# Editing a minibinder against a Hint domain protein

The target is a Hedgehog/Intein (Hint) domain-containing protein from Rhodobacterales.

Target sequence: MAGEMYLLSGDQIATYGSWSASFPGGKSNLHLNNVETLGDADSRYFLVRTQGDGDTVTNGQYFEVYEAVDDGNGNLVPGPTPVIPATYATPDAYNNTGAGDDYVIFGMYGGSKYVVDLSGFDDTSTASYMQGEDVLPGGDGEMNTYTLEEANPDASAVCFARGTLIRTPSGDVPVERLKVGKRVCVHGGKPQKIRWIARRRIVLGKANRHLAPIRIARDAFGSGKPLCDLTVSPNHRVMHRSSWAQLWFETPSVLLAAKFIVNGTTVVQETGATSVEYWHMLFDDHEVVWSNGVLTESLHPGDVALTGMARASRNELLEIFPELAGCGAVQRQTRFPSLRRYEADLLVRSGDLQLSADAF

Starting minibinder: VTYEITNGEDGTYYFYEYDDDDDEPYQIRSFNPRDPDFDLEEFMEFYERFFRDNTRFSDEYIEELMEELREELEEVLRR

Structure prediction before any mutation:
Amino acid sequence: MAGEMYLLSGDQIATYGSWSASFPGGKSNLHLNNVETLGDADSRYFLVRTQGDGDTVTNGQYFEVYEAVDDGNGNLVPGPTPVIPATYATPDAYNNTGAGDDYVIFGMYGGSKYVVDLSGFDDTSTASYMQGEDVLPGGDGEMNTYTLEEANPDASAVCFARGTLIRTPSGDVPVERLKVGKRVCVHGGKPQKIRWIARRRIVLGKANRHLAPIRIARDAFGSGKPLCDLTVSPNHRVMHRSSWAQLWFETPSVLLAAKFIVNGTTVVQETGATSVEYWHMLFDDHEVVWSNGVLTESLHPGDVALTGMARASRNELLEIFPELAGCGAVQRQTRFPSLRRYEADLLVRSGDLQLSADAF
Amino acid sequence: VTYEITNGEDGTYYFYEYDDDDDEPYQIRSFNPRDPDFDLEEFMEFYERFFRDNTRFSDEYIEELMEELREELEEVLRR
């Protein structure tokens, strides 16, 4: 039954009591009233398709909502009874057109009135959506779990697994022992103070298996890199340095996501894991730090990371870095260019990025 | 001039017109699907015309929206 369920946090689903739509200049402006979230950032729900097909959420499809429950084996599954009965997705006229949606509205014409917003809801009792606006970059006018898996706030966050050793001036320290104000060694500069640090525990099951951590085996990048197995979130980027990078990208150093270098041997996704405790930290600027001896990025508050964060985490981050909010927000630059999948594939196929296939 | 559709908690649809210089909306029409006098075809024709007159939606898109609206309303009205 996999592939037709979407795992959401309780602050990404809300009921509403009424709606209005206005059409200034012929464009829709939708306003929802009496908005109440189903839960909070720590609660989990499944959005389950009951009618329709395809890999995106579109009008004419029916969905119901379940609380997530443990199946007794550490997997989250839908509970026995829906908390919101099957209701159809409202026509795209009120969703973004020509860009991917990060929200879907249900029940405007009948059935249960609720809304899914992948950026999450704050504490207000209203929500507004305008035609042509999209909270997530690169949208296609429809909600798509696999597209939104890549942009899912929890999965998009650049995260270290609990136990990862972060280099500090006084030696390597497990990430879970670091606190705001501690200094961390960074590539190409003086040690930097942690401005924000958070953890998130994810219970893994069939619906969110794509969030399972990636394990990079000891020595996968050569002797001592990593010094011991390194476990990171799928979108966590590692630094790679080579002359090929200089030729292709005009810099000798590039960042590439761990998920792009999975090879089934020395780099594997731990799809059998039942939970993972992820940690992430932010500095004044994007930094590259030593993680089990491998240079990896810190959390980057770029468009994808910010737009993919749960609203509570995004609000906390924006309290620390208010310049990332609102119109005219200054985007923070990565220290090095980040490669897309096809570009990372070129480095691997060319032999420029060699991953050891050591027998352990 | 700006137009608005409101669907309240009781399911009634209201169609409003706003003048730029007037804070009070003018109610053009209302339809309550639960009224014994409710006429689905009249509602659909009014709703479709409202879209064609007041939005930038293409004819094809409006036809799709109206088909979905009809399907949902027929399901809601089925007892």

All structures and binding outcomes here are predictions, with no laboratory measurement behind them.

## 1. Mutant I5→W

I5→W was computed to be strongly unfavorable. In the binder's first strand, I5 had rested against target W19 and F23 and formed a backbone hydrogen bond with target A21. The mutant could not be placed reliably, suggesting that tryptophan was too bulky there.

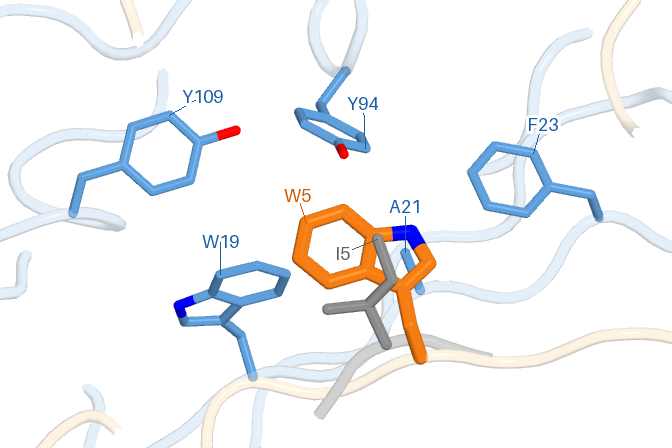
I5→W near target W19, A21 and F23, with the old side chain gray, the new one orange and target residues blue. The close-ups each come from a single predicted structure, whose polar contacts are dashed; some don't hold up in repeat predictions, and the text doesn't count them.

## 2. Mutant I5→L + T6→V + N7→Q + E68→D

Together, I5→L + T6→V + N7→Q + E68→D were computed to be highly unfavorable. The first three altered the strand running along target W19 to F23, while the fourth shortened a second-helix side chain touching target N59 and Y88. No dependable binding geometry emerged, and no single edit could be blamed.

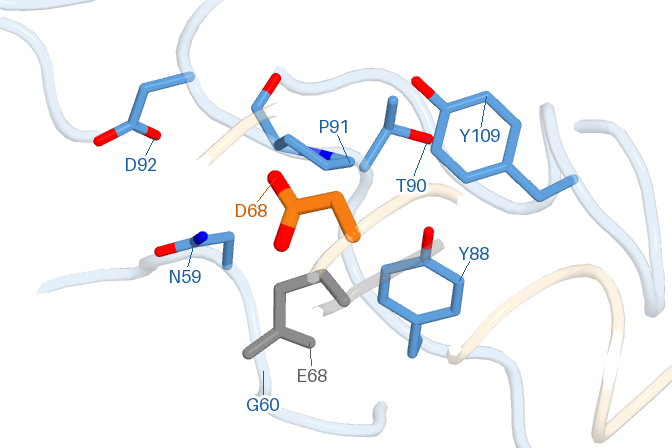
E68→D near target N59 and Y88, with the mutant laid onto the earlier pose.

## 3. Mutant I5→Y + E9→T + E72→L

The combination I5→Y + E9→T + E72→L was computed to be very unfavorable, and its placement was uncertain. Binder E9 had touched target G17 from a loop, and E72 had lain against target Y88 and Y109. Another large ring at position 5 was a plausible cause, though not an isolated one.

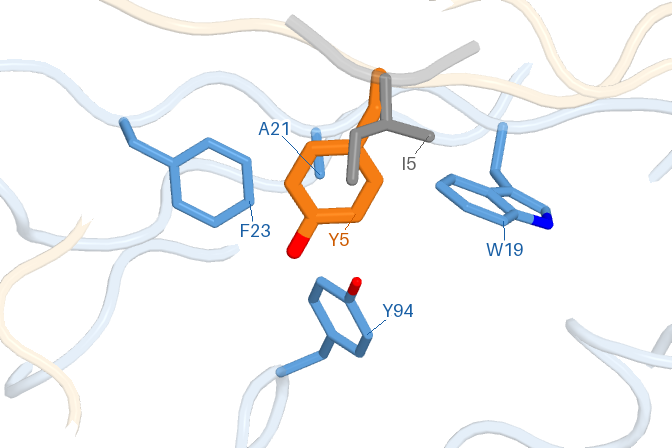
I5→Y near target W19 and F23, with the mutant overlaid on the earlier pose.

## 4. Mutant T6→I

T6→I was computed to be neutral. Isoleucine touched target S20 just as threonine had, although binder F57 lost contact with target A93. Both residues branch at the β-carbon and suit a strand, so the hydroxyl seemed dispensable. The working design kept T6.

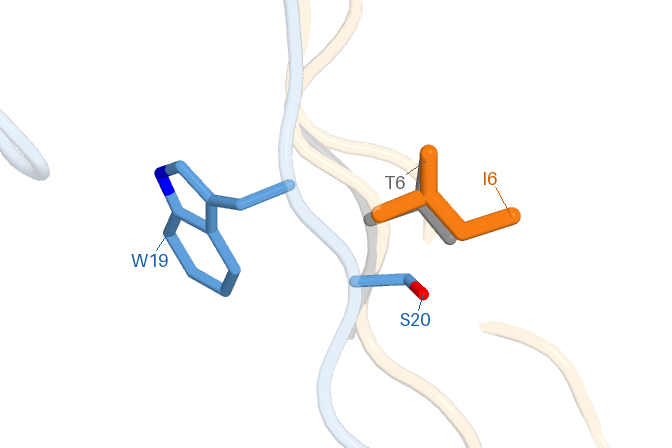
T6→I beside target W19 and S20.

## 5. Mutant I5→W + F51→M + T55→I + F57→L

For I5→W + F51→M + T55→I + F57→L, the computed effect was strongly unfavorable. Binder I5, F51 and T55 had surrounded target F23, and F57 had touched target A93. The complex became uncertain, as with I5→W alone, so little could be learned about the other edits.

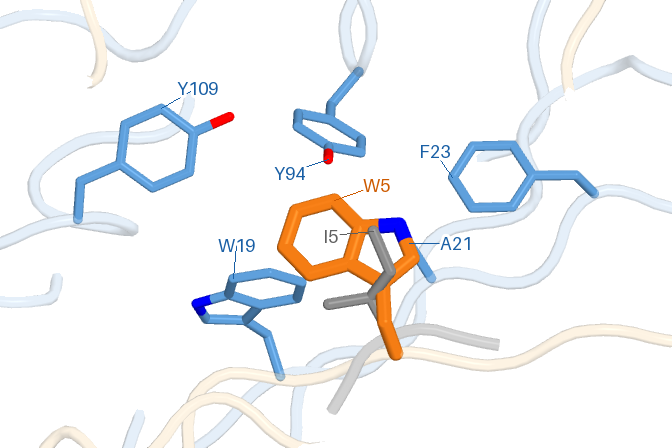
I5→W near target W19 and F23, with the mutant superimposed on the earlier pose.

## 6. Mutant F50→Y

F50→Y was computed to be unfavorable. From the binder's first helix, F50 had leaned on target F23, but tyrosine made no lasting target contact, and binder F57 left target A93. The added hydroxyl may have been poorly accommodated in these nonpolar surroundings.

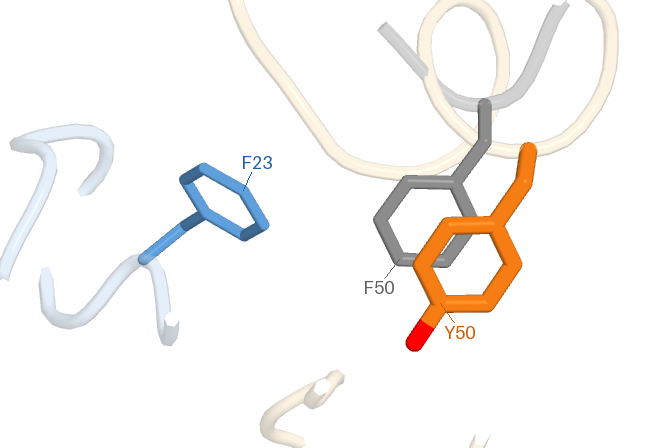
F50→Y beside target F23.

## 7. Mutant E4→K + N7→D + F51→E + E72→P

E4→K + N7→D + F51→E + E72→P was computed to be severely unfavorable, leaving no trustworthy model of the complex. Binder E4 had hydrogen-bonded to target S20, and N7 to target W19 and K113. Likely liabilities included a charge replacing the F51 ring beside target F23, and a proline, which lacks a backbone NH, within the second helix.

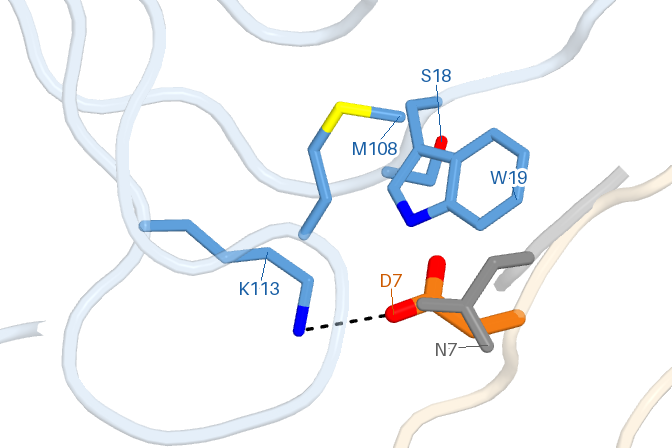
N7→D near target W19 and K113.

## 8. Mutant E71→H

E71→H was computed to be favorable and entered the working design. The second-helix glutamate had made no persistent contact, whereas histidine lay against target Y62. Binder E68 also gained a hydrogen bond to target Y88, and binder R56 reached target L136. A ring that is both flat and polar probably suited this tyrosine-rich surface.

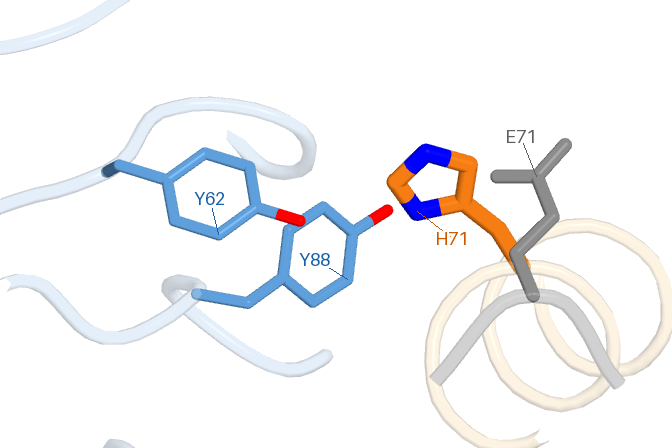
E71→H beside target Y62 and Y88.

## 9. Mutant Y13→F + F57→G + L65→I

The set Y13→F + F57→G + L65→I was computed to be favorable, and all three were carried forward. In the binder's second strand, F13 kept the tyrosine's contact with target W19 and added target Y109. I65 touched target A93 instead of P91, while G57 gave up the loop's hold on target F23 and S28.

Around target F23, binder N54 gained contact, F50 lost it and Y3 lost a backbone hydrogen bond. Binder R56 also left target L136. These mixed changes did not clearly explain the gain.

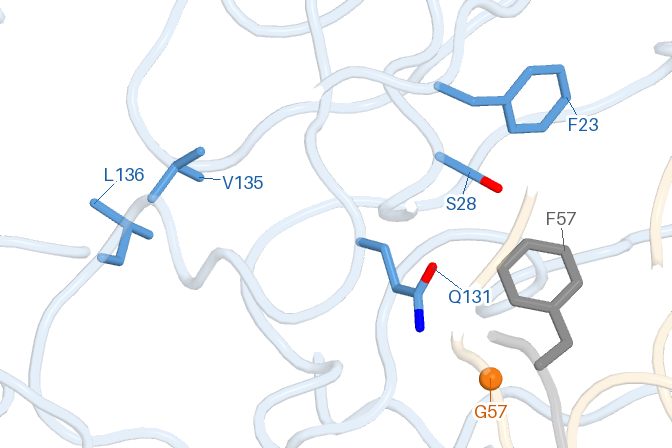
F57→G near target F23 and S28.

## 10. Mutant E9→A + R56→D + Y61→Q

E9→A + R56→D + Y61→Q produced essentially no computed change and was not adopted. Binder A9 only grazed target G17 and S18. D56 lost arginine's hydrogen bond to the target G25 backbone but kept the backbone pairing with target G26. Q61 still touched target N96, without tyrosine's bond to the target A93 backbone. The lost bonds apparently mattered little, unless effects canceled.

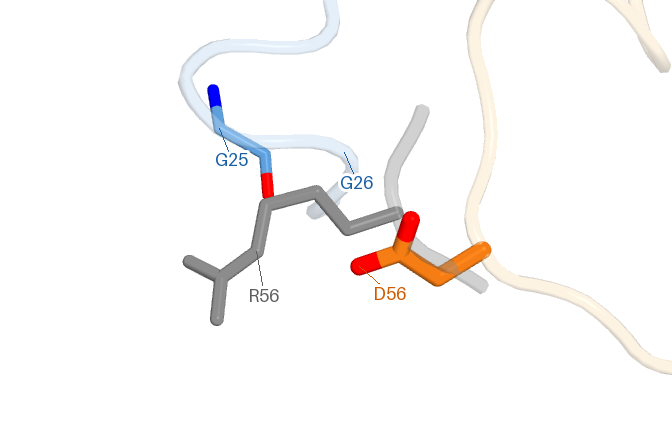
R56→D beside target G25 and G26.

## 11. Mutant I5→L + T55→S + L69→M

Combining I5→L + T55→S + L69→M was computed to be strongly unfavorable. Binder L5 retained target W19 and A21 but no longer reached target F23, and binder N7 lost a hydrogen bond to W19. S55 and M69 preserved their contacts with target F23 and Y109, respectively. The losses pointed toward the strand, without establishing the cause.

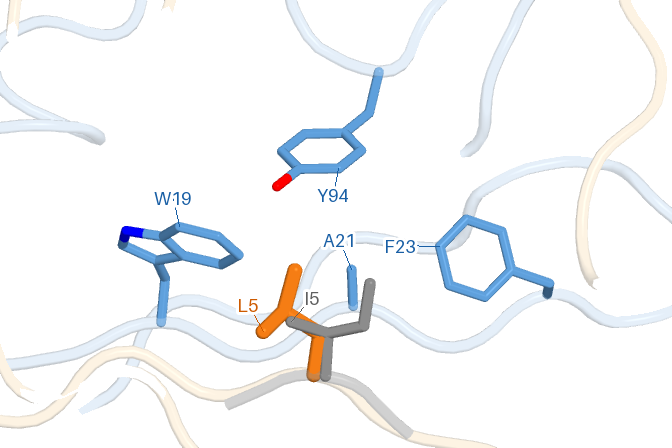
I5→L near target W19, A21 and F23.

## 12. Mutant N7→Q

On its own, N7→Q was computed to be unfavorable. Glutamine kept the hydrogen bonds and packing with target W19 but lost the bond to target K113. A new contact between binder I65 and target D92 did not compensate. The extra methylene probably moved the amide out of position for the lysine.

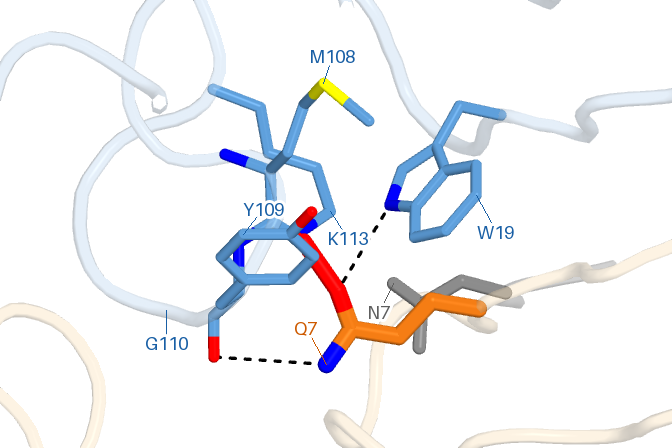
N7→Q near target W19 and K113.

## 13. Mutant R56→D

The single edit R56→D was computed to be neutral, so the working design stayed unchanged. The bond to target G25 again disappeared, while packing and backbone pairing with target G26 survived. Tolerance of a charge reversal suggested that this loop position worked mainly through its backbone.

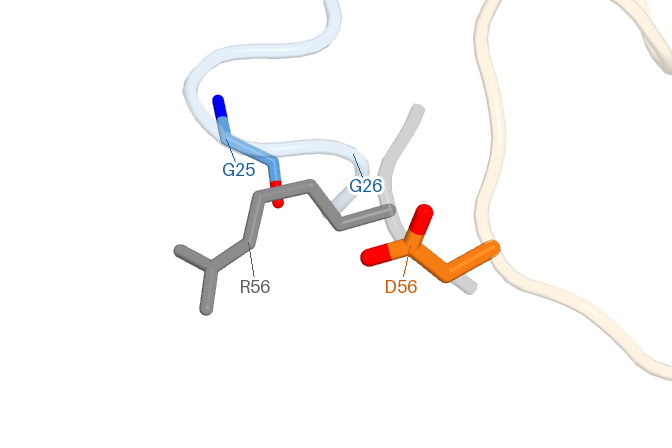
R56→D next to target G25 and G26.

## 14. Mutant E4→L + E9→Q + T55→V

E4→L + E9→Q + T55→V was computed to be unfavorable. Binder L4 traded glutamate's hydrogen bond and packing with target S20 for contact with target S22. Q9 added a hydrogen bond to target N34, and V55 stayed against target F23. Leucine may have suited the serines poorly, but the edits were not separated. New contacts, including binder F51 with target A93, did not ensure improvement.

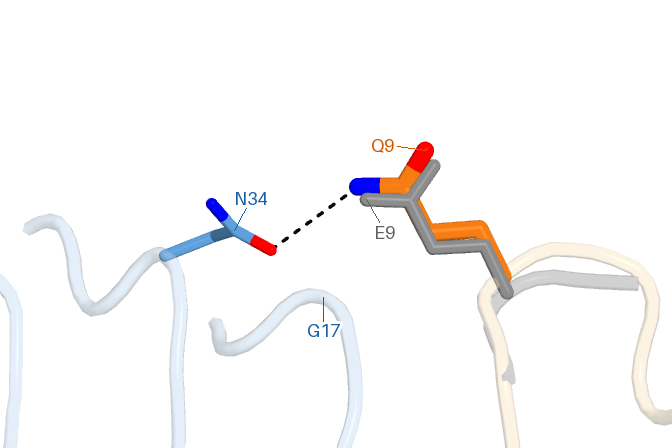
Edit E9→Q near target G17 and N34.

## 15. Mutant R56→D + E64→Q + E68→D + L69→M

The computed effect of R56→D + E64→Q + E68→D + L69→M was favorable, and all four joined the working design. Binder E64 and E68 had both sat near the negatively charged target D92. Q64 removed one charge and merely brushed target N59. The shorter D68 cleared D92 and hydrogen-bonded to target Y88 as well as N59. M69 stayed on target Y109, and D56 on target G26.

Further along the helix, binder E72 gained a hydrogen bond to the target G110 backbone and E75 one to target Y62, while binder N7 lost one to target W19. Since R56→D alone had been neutral, the helix edits were the likelier source, perhaps through reduced repulsion.

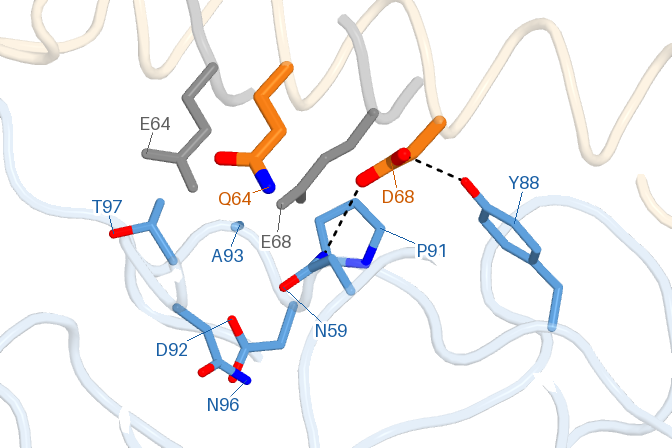
E68→D and E64→Q near target N59, Y88 and D92.

## 16. Mutant I5→L

Tested alone, I5→L was computed to be unfavorable. Leucine kept target W19 and the backbone bond to target A21 but again lost target F23, and renewed contact between binder F50 and F23 did not make up for it. The two side chains are isomers, so isoleucine's shape and strand preference probably made the difference.

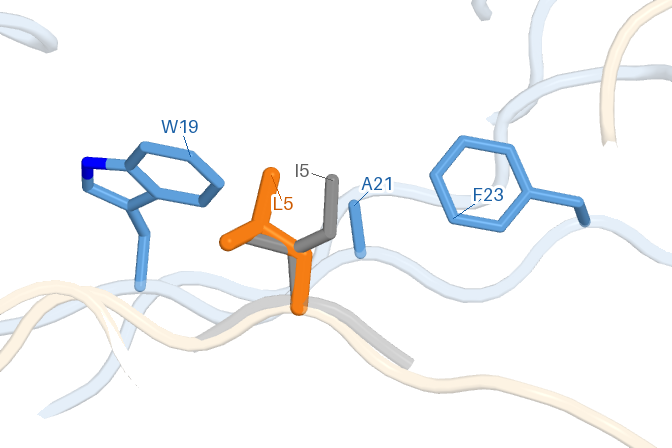
I5→L beside target W19, A21 and F23.

## 17. Mutant F51→W + N54→Y + E72→N

F51→W + N54→Y + E72→N was computed to be strongly unfavorable. Binder W51 added target Y94 to its F23 contact, but Y54 only skimmed target F23 and G26. The shorter N72 still touched target Y88 and Y109, yet lost target G107 and the hydrogen bonds to the Y109 and G110 backbone. Binder F13, E75 and V76 also lost packing contacts. Loosening of the second helix was a plausible cause, as was crowding around target F23.

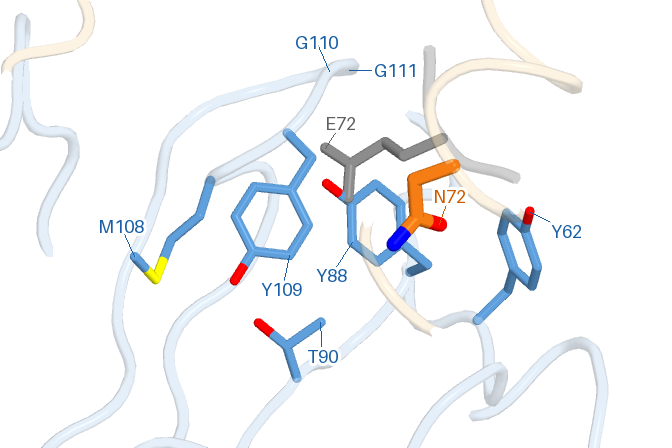
E72→N near target Y88, Y109 and G110.

## What the predictions favor

The best design was mutant 15, carrying Y13→F + R56→D + F57→G + E64→Q + L65→I + E68→D + L69→M + E71→H. It was computed to be far more favorable than the start, with a confidently modelled interface.

Final sequence: VTYEITNGEDGTFYFYEYDDDDDEPYQIRSFNPRDPDFDLEEFMEFYERFFRDNTDGSDEYIEQIMEDMRHELEEVLRR

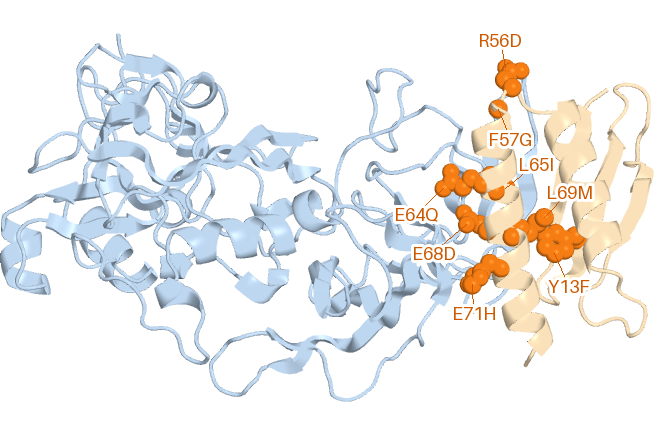
The final complex, with the target pale blue, the binder pale orange and changed side chains as orange spheres.

The predictions favored a binder strand paired with target W19 and A21. Binder position 5 called for isoleucine, spanning target W19 and F23, and position 7 for asparagine, bonding to target K113. Position 6 accepted either threonine or isoleucine. Binder F51 and N54 covered target F23, and position 56 paired with target G26 through its backbone, whether arginine or aspartate.

Along the second helix, the predictions favored polar groups meeting the target's tyrosines. Binder H71, the only edit shown to help alone, ended up hydrogen-bonded to target Y62 and packed against Y88. Binder D68 bonded to target N59 and Y88, E72 to the target Y109 and G110 backbone, and E75 to Y62. Nonpolar binder F13, M69 and L73 covered the Y109 side chain.

The clearest things to avoid were tryptophan or leucine at binder position 5, glutamine at 7 and tyrosine at 50. Combined edits also argued, less firmly, against replacing binder F51 or E72 and against placing acidic side chains close to target D92.